Antibody edits against a Sporomusaceae excisionase-family protein

A tryptophan on a helix, with an arginine right beside it, is the landmark of this site on an excisionase-family DNA-binding domain protein from Sporomusaceae. The binder is an antibody Fv. All structures and outcomes here are model predictions, plausible but untested by experiment.

Target: MTCKCGIDLTPKAKFCPECGTPAPKPEPLKESKIEEILTTYEAAEFLKISRWKIYDLIRKKQIPFKEVGTQKRFVKARLIEWMQV

Starting Fv: VH: EVQLVESGGGVVQPGRSLRLSCAASGFTSNSLEMHWVRQAPGKGLEWVAVIEGSGSTTYYADSVKGRFTISRDNSKSTLYLQMNNLRAEDTAVYYCARNQYIYDSSTGSRSSGLLYWGQGTLVTVSS VL: QSVLTQPPSVSAAPGQKVTISCSGSSSNIGFSDVSWYQQLPGTAPKLLIYDDNKRLSGIPDRFSGSKSGTSATLGITGLQTGDEADYYCGTDDVIARTWVFGGGTKLTVL

A model of the two together, with the target as the first chain:
Amino acid sequence: MTCKCGIDLTPKAKFCPECGTPAPKPEPLKESKIEEILTTYEAAEFLKISRWKIYDLIRKKQIPFKEVGTQKRFVKARLIEWMQV
Amino acid sequence: EVQLVESGGGVVQPGRSLRLSCAASGFTSNSLEMHWVRQAPGKGLEWVAVIEGSGSTTYYADSVKGRFTISRDNSKSTLYLQMNNLRAEDTAVYYCARNQYIYDSSTGSRSSGLLYWGQGTLVTVSS
Amino acid sequence: QSVLTQPPSVSAAPGQKVTISCSGSSSNIGFSDVSWYQQLPGTAPKLLIYDDNKRLSGIPDRFSGSKSGTSATLGITGLQTGDEADYYCGTDDVIARTWVFGGGTKLTVL
Repeated sequence: MTCKCGIDLTPKAKFCPECGTPAPKPEPLKESKIEEILTTYEAAEFLKISRWKIYDLIRKKQIPFKEVGTQKRFVKARLIEWMQV
Repeated sequence: EVQLVESGGGVVQPGRSLRLSCAASGFTSNSLEMHWVRQAPGKGLEWVAVIEGSGSTTYYADSVKGRFTISRDNSKSTLYLQMNNLRAEDTAVYYCARNQYIYDSSTGSRSSGLLYWGQGTLVTVSS
Repeated sequence: QSVLTQPPSVSAAPGQKVTISCSGSSSNIGFSDVSWYQQLPGTAPKLLIYDDNKRLSGIPDRFSGSKSGTSATLGITGLQTGDEADYYCGTDDVIARTWVFGGGTKLTVL
């Protein structure tokens, strides 16, 4: 698996040796129908935009999201559909 | 190991310029943004500026807009702050800091924070 | 004045607990994830809490974070003399398009 900083992590790594972040969990092997849920930071990374741009889209209601308490959550499949319009 | 080291601070007269550098080592990616944060003697932290990983997008605090320019040279892993028309109120220790994704093993999600900081470099603007 | 308001100081005896508040608005704490920083005397700030309530690896569980509405709180239990430091909250302000810090809180352990 590959850290966000671009290095390959060993299968048992707990943290990225380069950037110090905890290692990502292994990619699941299953073909589940469970929709992937993203945080605001994950959605910005997925869309390859700055966090400031995603903030603007949220404030202008130009991107699909749901509020859960004080947090915002994004369904990856809905973002993919949204990009295809 | 990850390290950020600031340099270029010193004593200057009002109206003069300084250029600060922040050398980053132990990183293999330039994908995340870097910040300058300053702290006047005996005062709190004040955010100054941010530059995104590509170097194309920048934002500044109102107190420095038009006078300071943040830049980065990814081939040298170095962050810069060009400070023009310095004023007494710019006297501070200047830190560079790097935003970083932090993986939460309990939820499997990533969030970000200013994880890495340098030791700071002192700029004194005396009239 | 800071965009985010913190008490200037708090104090308590060793072994006791304190909370440090951070008050903001819907454009910052009410919108964006909050992080907390410890600054020991003569040192650079260090990240303690990110994403409102998550401890960075290696931070003792006696440090905790929470958020409600436009207000965030850092909790410290079992106070030790080594906890004596300045503490800052920070977050994005999405209207100003800046990072913002609170004014800082000096913790004294008496």

Numbering is sequential along each chain, and residues without a VH or VL label are the target's. That tryptophan, W52, lies among helical residues R51, Y55, D56 and R59, which mainly face VL. VH CDR-H3 reaches T39, Y41, E42 and E45. Each trial modifies the incumbent, the best design so far, and is compared with it.

Trial 1 makes VH S29Y in CDR-H1 and VL T98L in CDR-L3, and predicted affinity decreases. The serine grazes C5, whereas the tyrosine finds no steady partner. VL 98 only brushes W52 either way. The pose shifts and VL D92 stops packing against R51, so the added bulk appears to buy nothing.

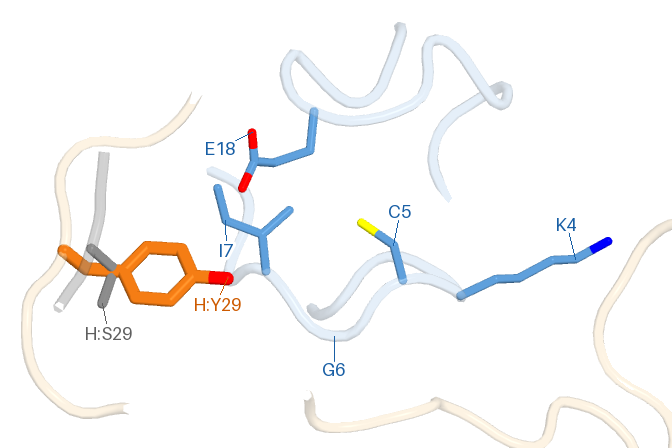
VH S29Y, old side chain gray and new orange, with target residues including C5, I7 and E18 in blue. Only one of the repeated predictions is pictured each time, with dashes for its possible hydrogen bonds; the text counts only contacts that most of the models share.

Trial 2 pairs VH R110F in CDR-H3 with VL R97Y in CDR-L3. Predicted affinity decreases sharply. In the incumbent, VH R110 forms a salt bridge with E45 and backbone hydrogen bonds with T39 and E42, though it sits near the like-charged K4. VL R97 rests on W52 and pairs with D56. The variant cannot be placed reliably, which leaves the cause open.

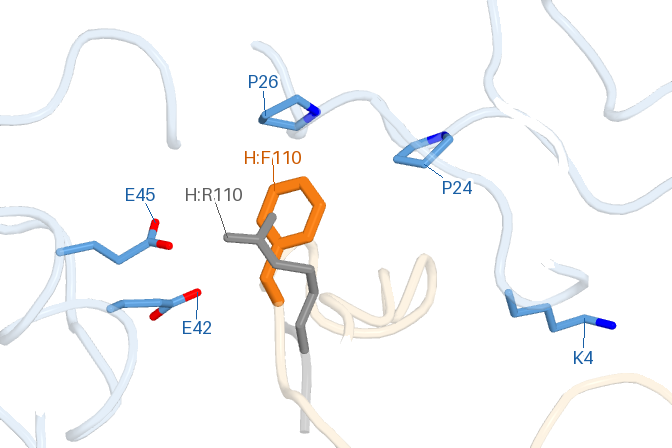
VH R110F with K4, E42 and E45.

With VH T28R in CDR-H1 and VL V94E in CDR-L3, trial 3 decreases predicted affinity. VH T28 lies against I7 and makes a backbone hydrogen bond to E18, while VL V94 contacts Y55 and R59. No dependable pose emerges. A charged glutamate may suit the Y55 ring less than valine does, but either edit could be responsible.

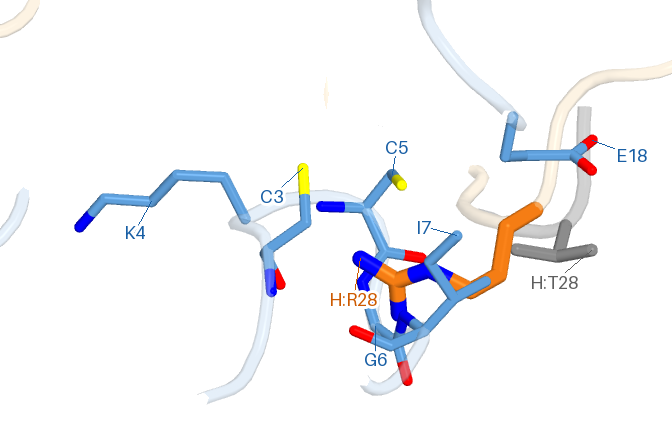
VH T28R, laid onto the earlier pose, near C5, I7 and E18.

Trial 4 tries VH S109Y and VH Y116H, both in CDR-H3, and predicted affinity decreases. The original residues only skim the target, VH S109 at T39 and E42 and VH Y116 at C19. Such faint contacts do not explain the loss, and the new pose is uncertain.

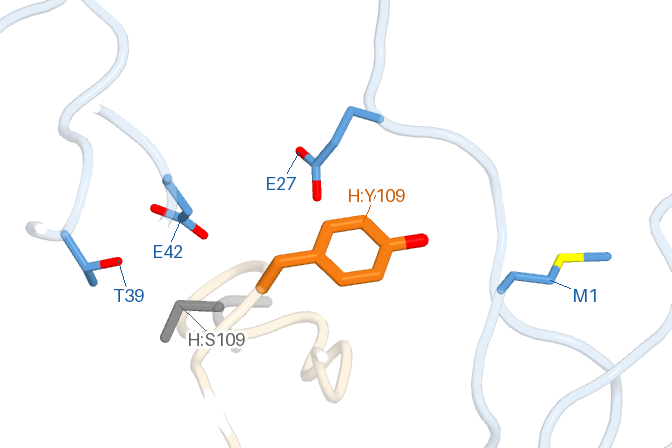
VH S109Y with T39 and E42.

VL D33E in CDR-L1 and VL R97D in CDR-L3 make up trial 5, where the decrease in predicted affinity is large. VL D33 lies against Y41, and glutamate lengthens it. At VL 97, an acid replaces the salt-bridge partner of D56. Repulsion there is a reasonable inference, though no trustworthy pose confirms it.

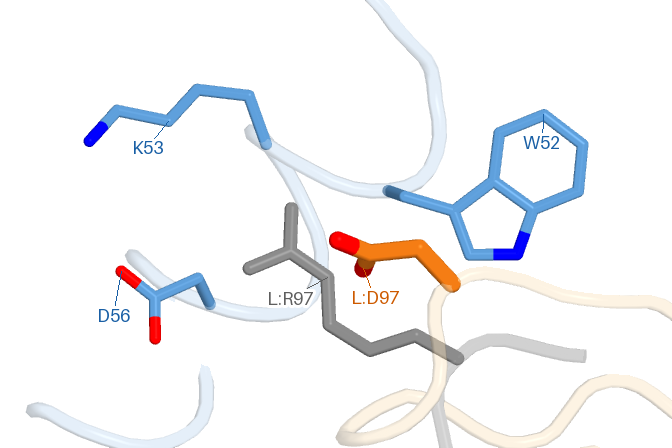
VL R97D with W52, K53 and D56.

Trial 6 combines VH R110S and VL T98Q. Predicted affinity increases, and both edits enter the incumbent. VH S110 has no steady contact, but the pose shifts and neighboring VH S109 takes over the backbone bonds to T39 and E42. VL Q98 still just grazes W52. The gain comes despite losing the E45 salt bridge and the packing of VH Y101 on E45, VH S112 on Y41 and VL D92 on R51. Removing a positive charge near K4 may help, although phenylalanine also removed it in trial 2, so size or the accompanying edit may matter too.

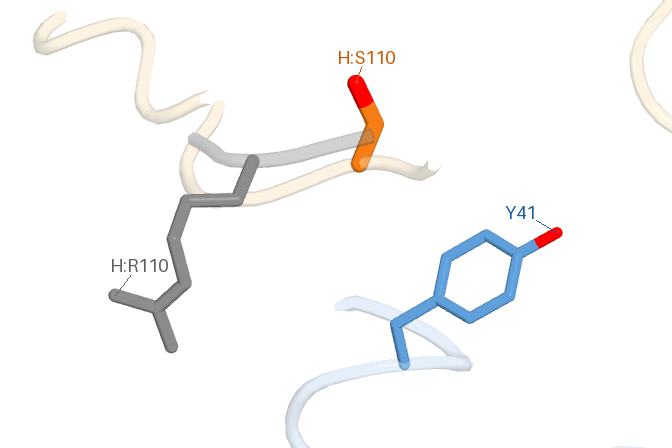
VH R110S near Y41, with the old binder laid onto the new pose.

In trial 7, VH L115F in CDR-H3 and VL D92N bring a steep decrease in predicted affinity. VH L115 has no regular target contact. VL D92, in CDR-L3, forms a salt bridge with R51, hydrogen-bonds to Y55 and nestles against W52 and Y55. Asparagine keeps the shape without the charge, making the salt bridge the likely casualty, but the pose is unresolved and the phenylalanine could contribute.

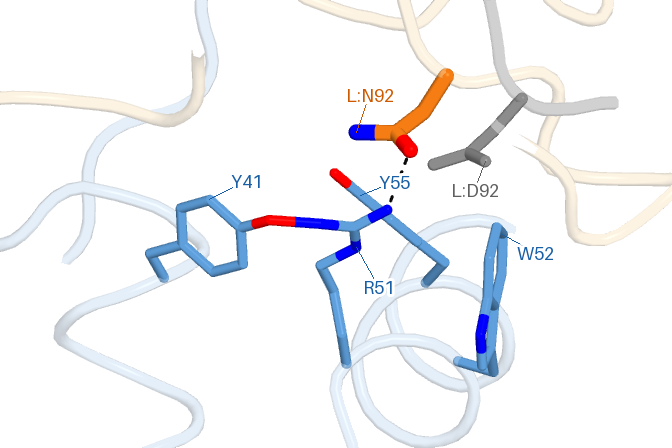
VL D92N among Y41, R51, W52 and Y55.

Trial 8 introduces VH S112L in CDR-H3 and VL S32V in CDR-L1, and predicted affinity increases. Neither serine holds a steady contact. In the shifted pose, VL V32 settles against Y55, while VH L112 remains unengaged. A small hydrophobic group on the tyrosine ring is a plausible benefit, though it is not tested alone. Both edits carry forward.

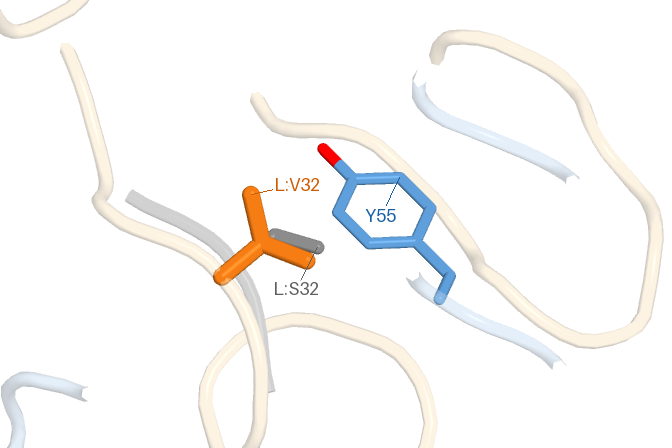
VL S32V beside Y55, with the old binder laid onto the new pose.

Trial 9, VH Y101R with VH S109T in CDR-H3, leaves predicted affinity about the same. VH 101 trades packing against Y41 for a glancing touch on E45. Threonine preserves the serine's hydrogen bonds to T39 and E42 but loses its contact with Y41. As the pose moves, VH S111 and VL D33 pick up Y41, perhaps compensating. The incumbent stays.

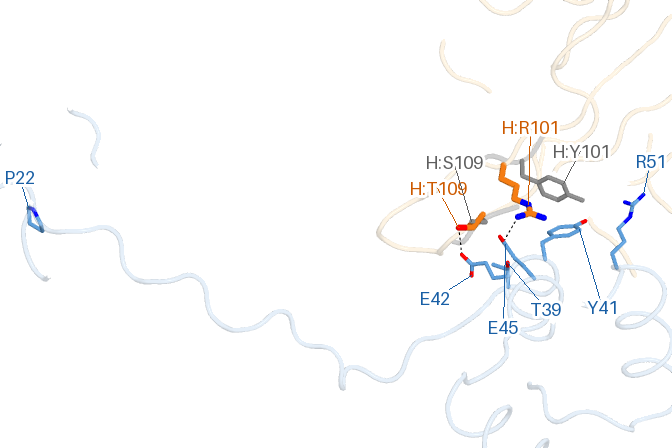
VH S109T and VH Y101R with T39, Y41, E42 and E45.

For trial 10, the edits are VH Y103K and VH G108Y in CDR-H3, and predicted affinity holds roughly level. The lysine loses the tyrosine's faint contact with E42. Where glycine skimmed T39 and E42, the new ring reaches I37 and R73, but the pose shifts and VH S109 leaves Y41. These exchanges may cancel, and neither edit is kept.

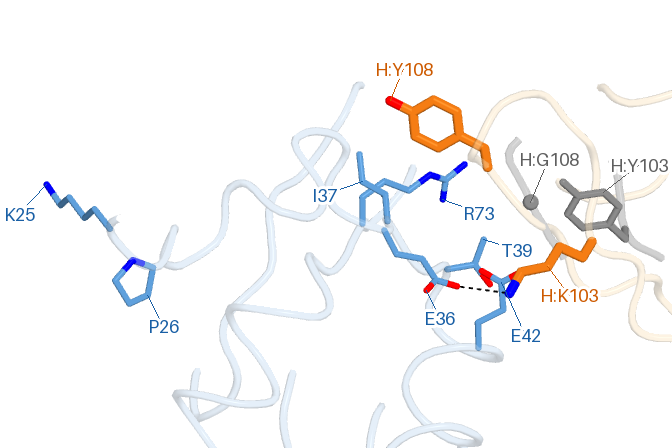
VH G108Y and VH Y103K with I37, T39, E42 and R73.

Trial 11 makes VH Y59A in CDR-H2 and VL D92K. Predicted affinity decreases greatly. Alanine removes a ring that lies against W52, and lysine puts a positive charge where aspartate paired with R51. Either could be damaging, and no reliable pose helps to separate them.

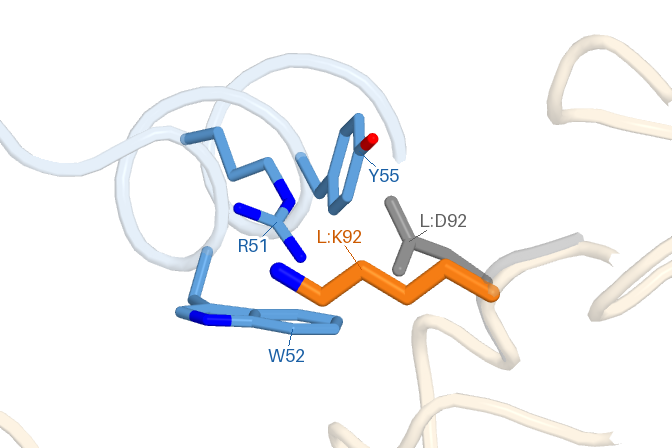
VL D92K, laid onto the earlier pose, with R51, W52 and Y55.

Trial 12 joins VH L114I in CDR-H3 to VL R97Y. Predicted affinity increases, giving a new incumbent. VH 114 makes no steady contact in either form. VL Y97 keeps the W52 contact and replaces the D56 salt bridge with a hydrogen bond and close packing, a fitting role for an aromatic ring tipped with a hydroxyl. The pose shifts, VL D33 packs against and hydrogen-bonds to Y41, and VH S109 loses its Y41 contact. Since VL R97Y also appears in trial 2, that loss probably reflects VH R110F or the different background.

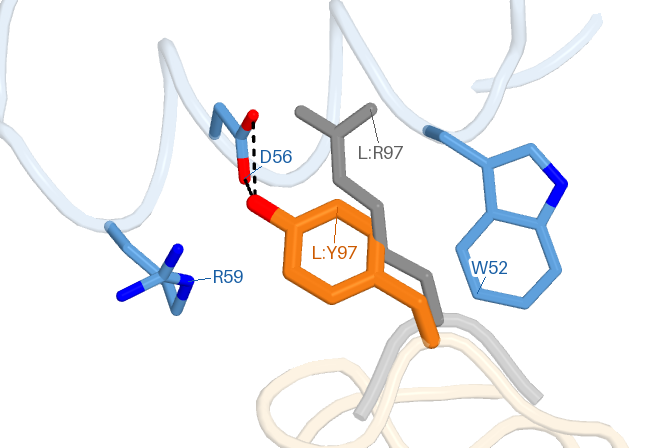
VL R97Y with W52, D56 and R59.

VH S111H and VH G113A, in CDR-H3, are trial 13, and predicted affinity is essentially unchanged. Histidine grazes T39 as well as the Y41 that serine brushed, and VH 113 stays unengaged. No firm interaction forms, and the incumbent stands.

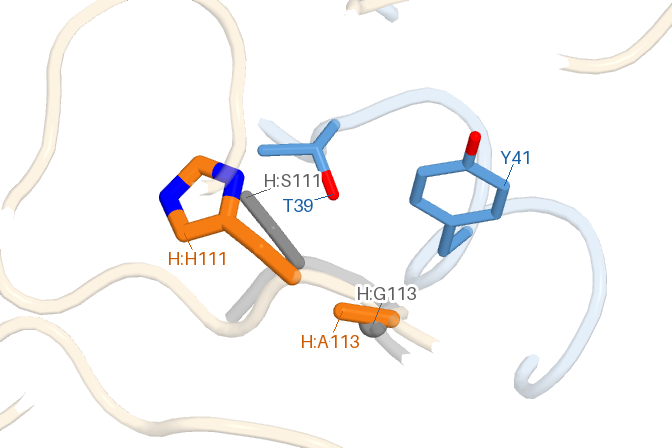
VH S111H and VH G113A with T39 and Y41.

Trial 14 changes CDR-L2 with VL D51Y and VL D52E, and predicted affinity decreases. The aspartates lightly touch Q71 and T70, respectively. VL Y51 lies against Q71 and hydrogen-bonds to it and R73, while VL E52 remains marginal. The pose shifts, and VH E52 gains a hydrogen bond to S50. These added contacts do not account for the decrease.

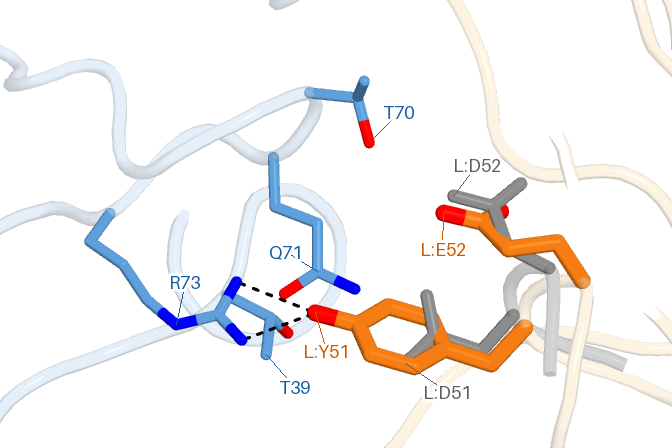
VL D51Y and VL D52E with T70, Q71 and R73.

Trial 15 applies VH T57D in CDR-H2 and VH Y101R, with little change in predicted affinity. VH 57 has no stable contact before or after. VH R101 replaces faint contacts at Y41 and E45 with a salt bridge to E45, and VH S110 gains a hydrogen bond to E42. The cost of shedding water from these groups may offset their pairing. The edits are not retained.

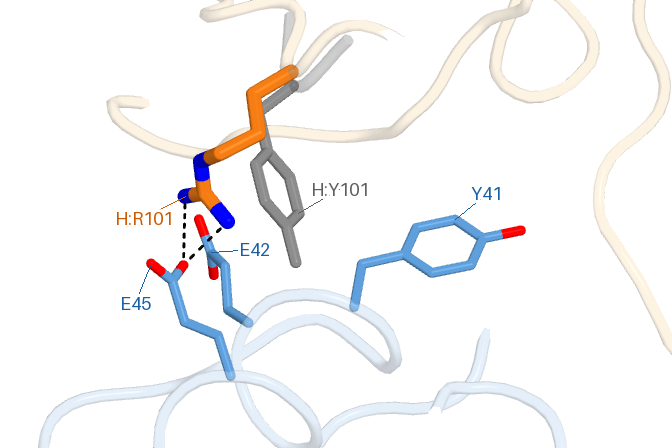
VH Y101R with Y41, E42 and E45.

Trial 16 makes VH S110R and VL D92W, and predicted affinity decreases. In the incumbent, VH S110 now supplies the backbone bonds to T39 and E42; arginine keeps them and restores the E45 salt bridge. Tryptophan still contacts W52 and Y55 but forfeits the R51 salt bridge and Y55 hydrogen bond. The pose shifts, bringing VH E33 against R51 and W52, and VH V50 against W52. Extra packing apparently cannot replace the aspartate, though the returning arginine may share the cost.

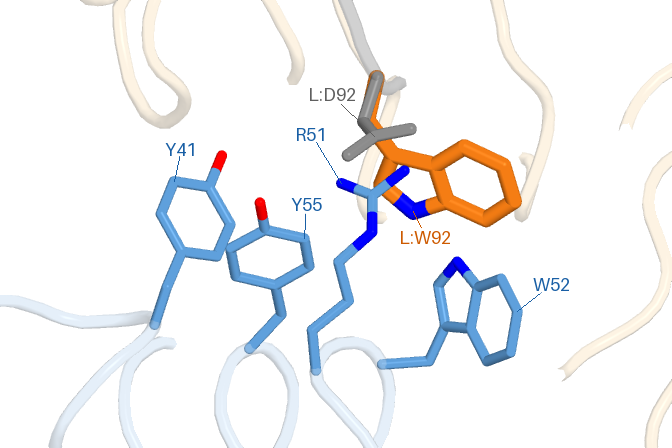
VL D92W with Y41, R51, W52 and Y55.

The best design is the incumbent from trial 12, carrying VH R110S, S112L and L114I with VL S32V, R97Y and T98Q. Its predicted affinity is far above the starting design's, and its modelled interface is moderately confident.

Final Fv: VH: EVQLVESGGGVVQPGRSLRLSCAASGFTSNSLEMHWVRQAPGKGLEWVAVIEGSGSTTYYADSVKGRFTISRDNSKSTLYLQMNNLRAEDTAVYYCARNQYIYDSSTGSSSLGILYWGQGTLVTVSS VL: QSVLTQPPSVSAAPGQKVTISCSGSSSNIGFVDVSWYQQLPGTAPKLLIYDDNKRLSGIPDRFSGSKSGTSATLGITGLQTGDEADYYCGTDDVIAYQWVFGGGTKLTVL

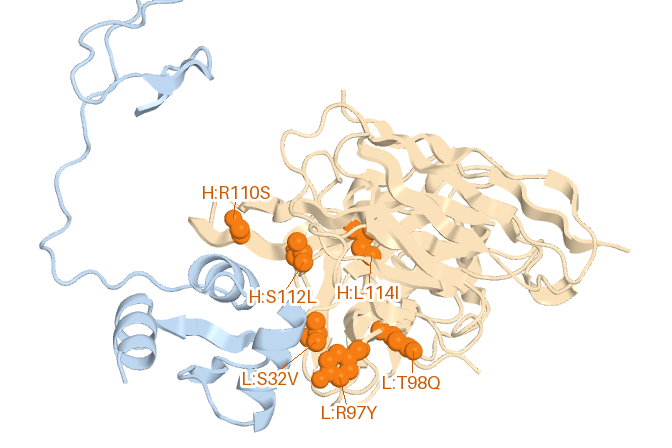
The final complex, target pale blue and binder pale orange, with side chains that differ from the start as orange spheres.

The predictions favor a binder that surrounds R51, W52 and Y55, although paired edits make individual assignments tentative. R51 calls for acids, here VH E33 and VL D92. The latter also hydrogen-bonds to Y55, and every trial replacing it decreases predicted affinity. W52 suits aromatic neighbors, VH Y59 and VL Y97, with the VL tyrosine also bonding to D56. The surface around Y55, I58 and R59 takes hydrophobic side chains from VL F31, V32, V94 and I95, and VL F31 also makes a backbone bond with K72.

Y41 accepts a hydrogen bond from VL D33 and packing from VH L112, which in the final model also reaches R51. T39 and E42 are held through backbone bonds, for which a small serine at VH 110 suffices. The predictions argue against a neutral or positive residue at VL 92, an acid facing D56, and probably phenylalanine at VH 110. They show no clear reward for a salt bridge to E45 or for added bulk at the rim of the site.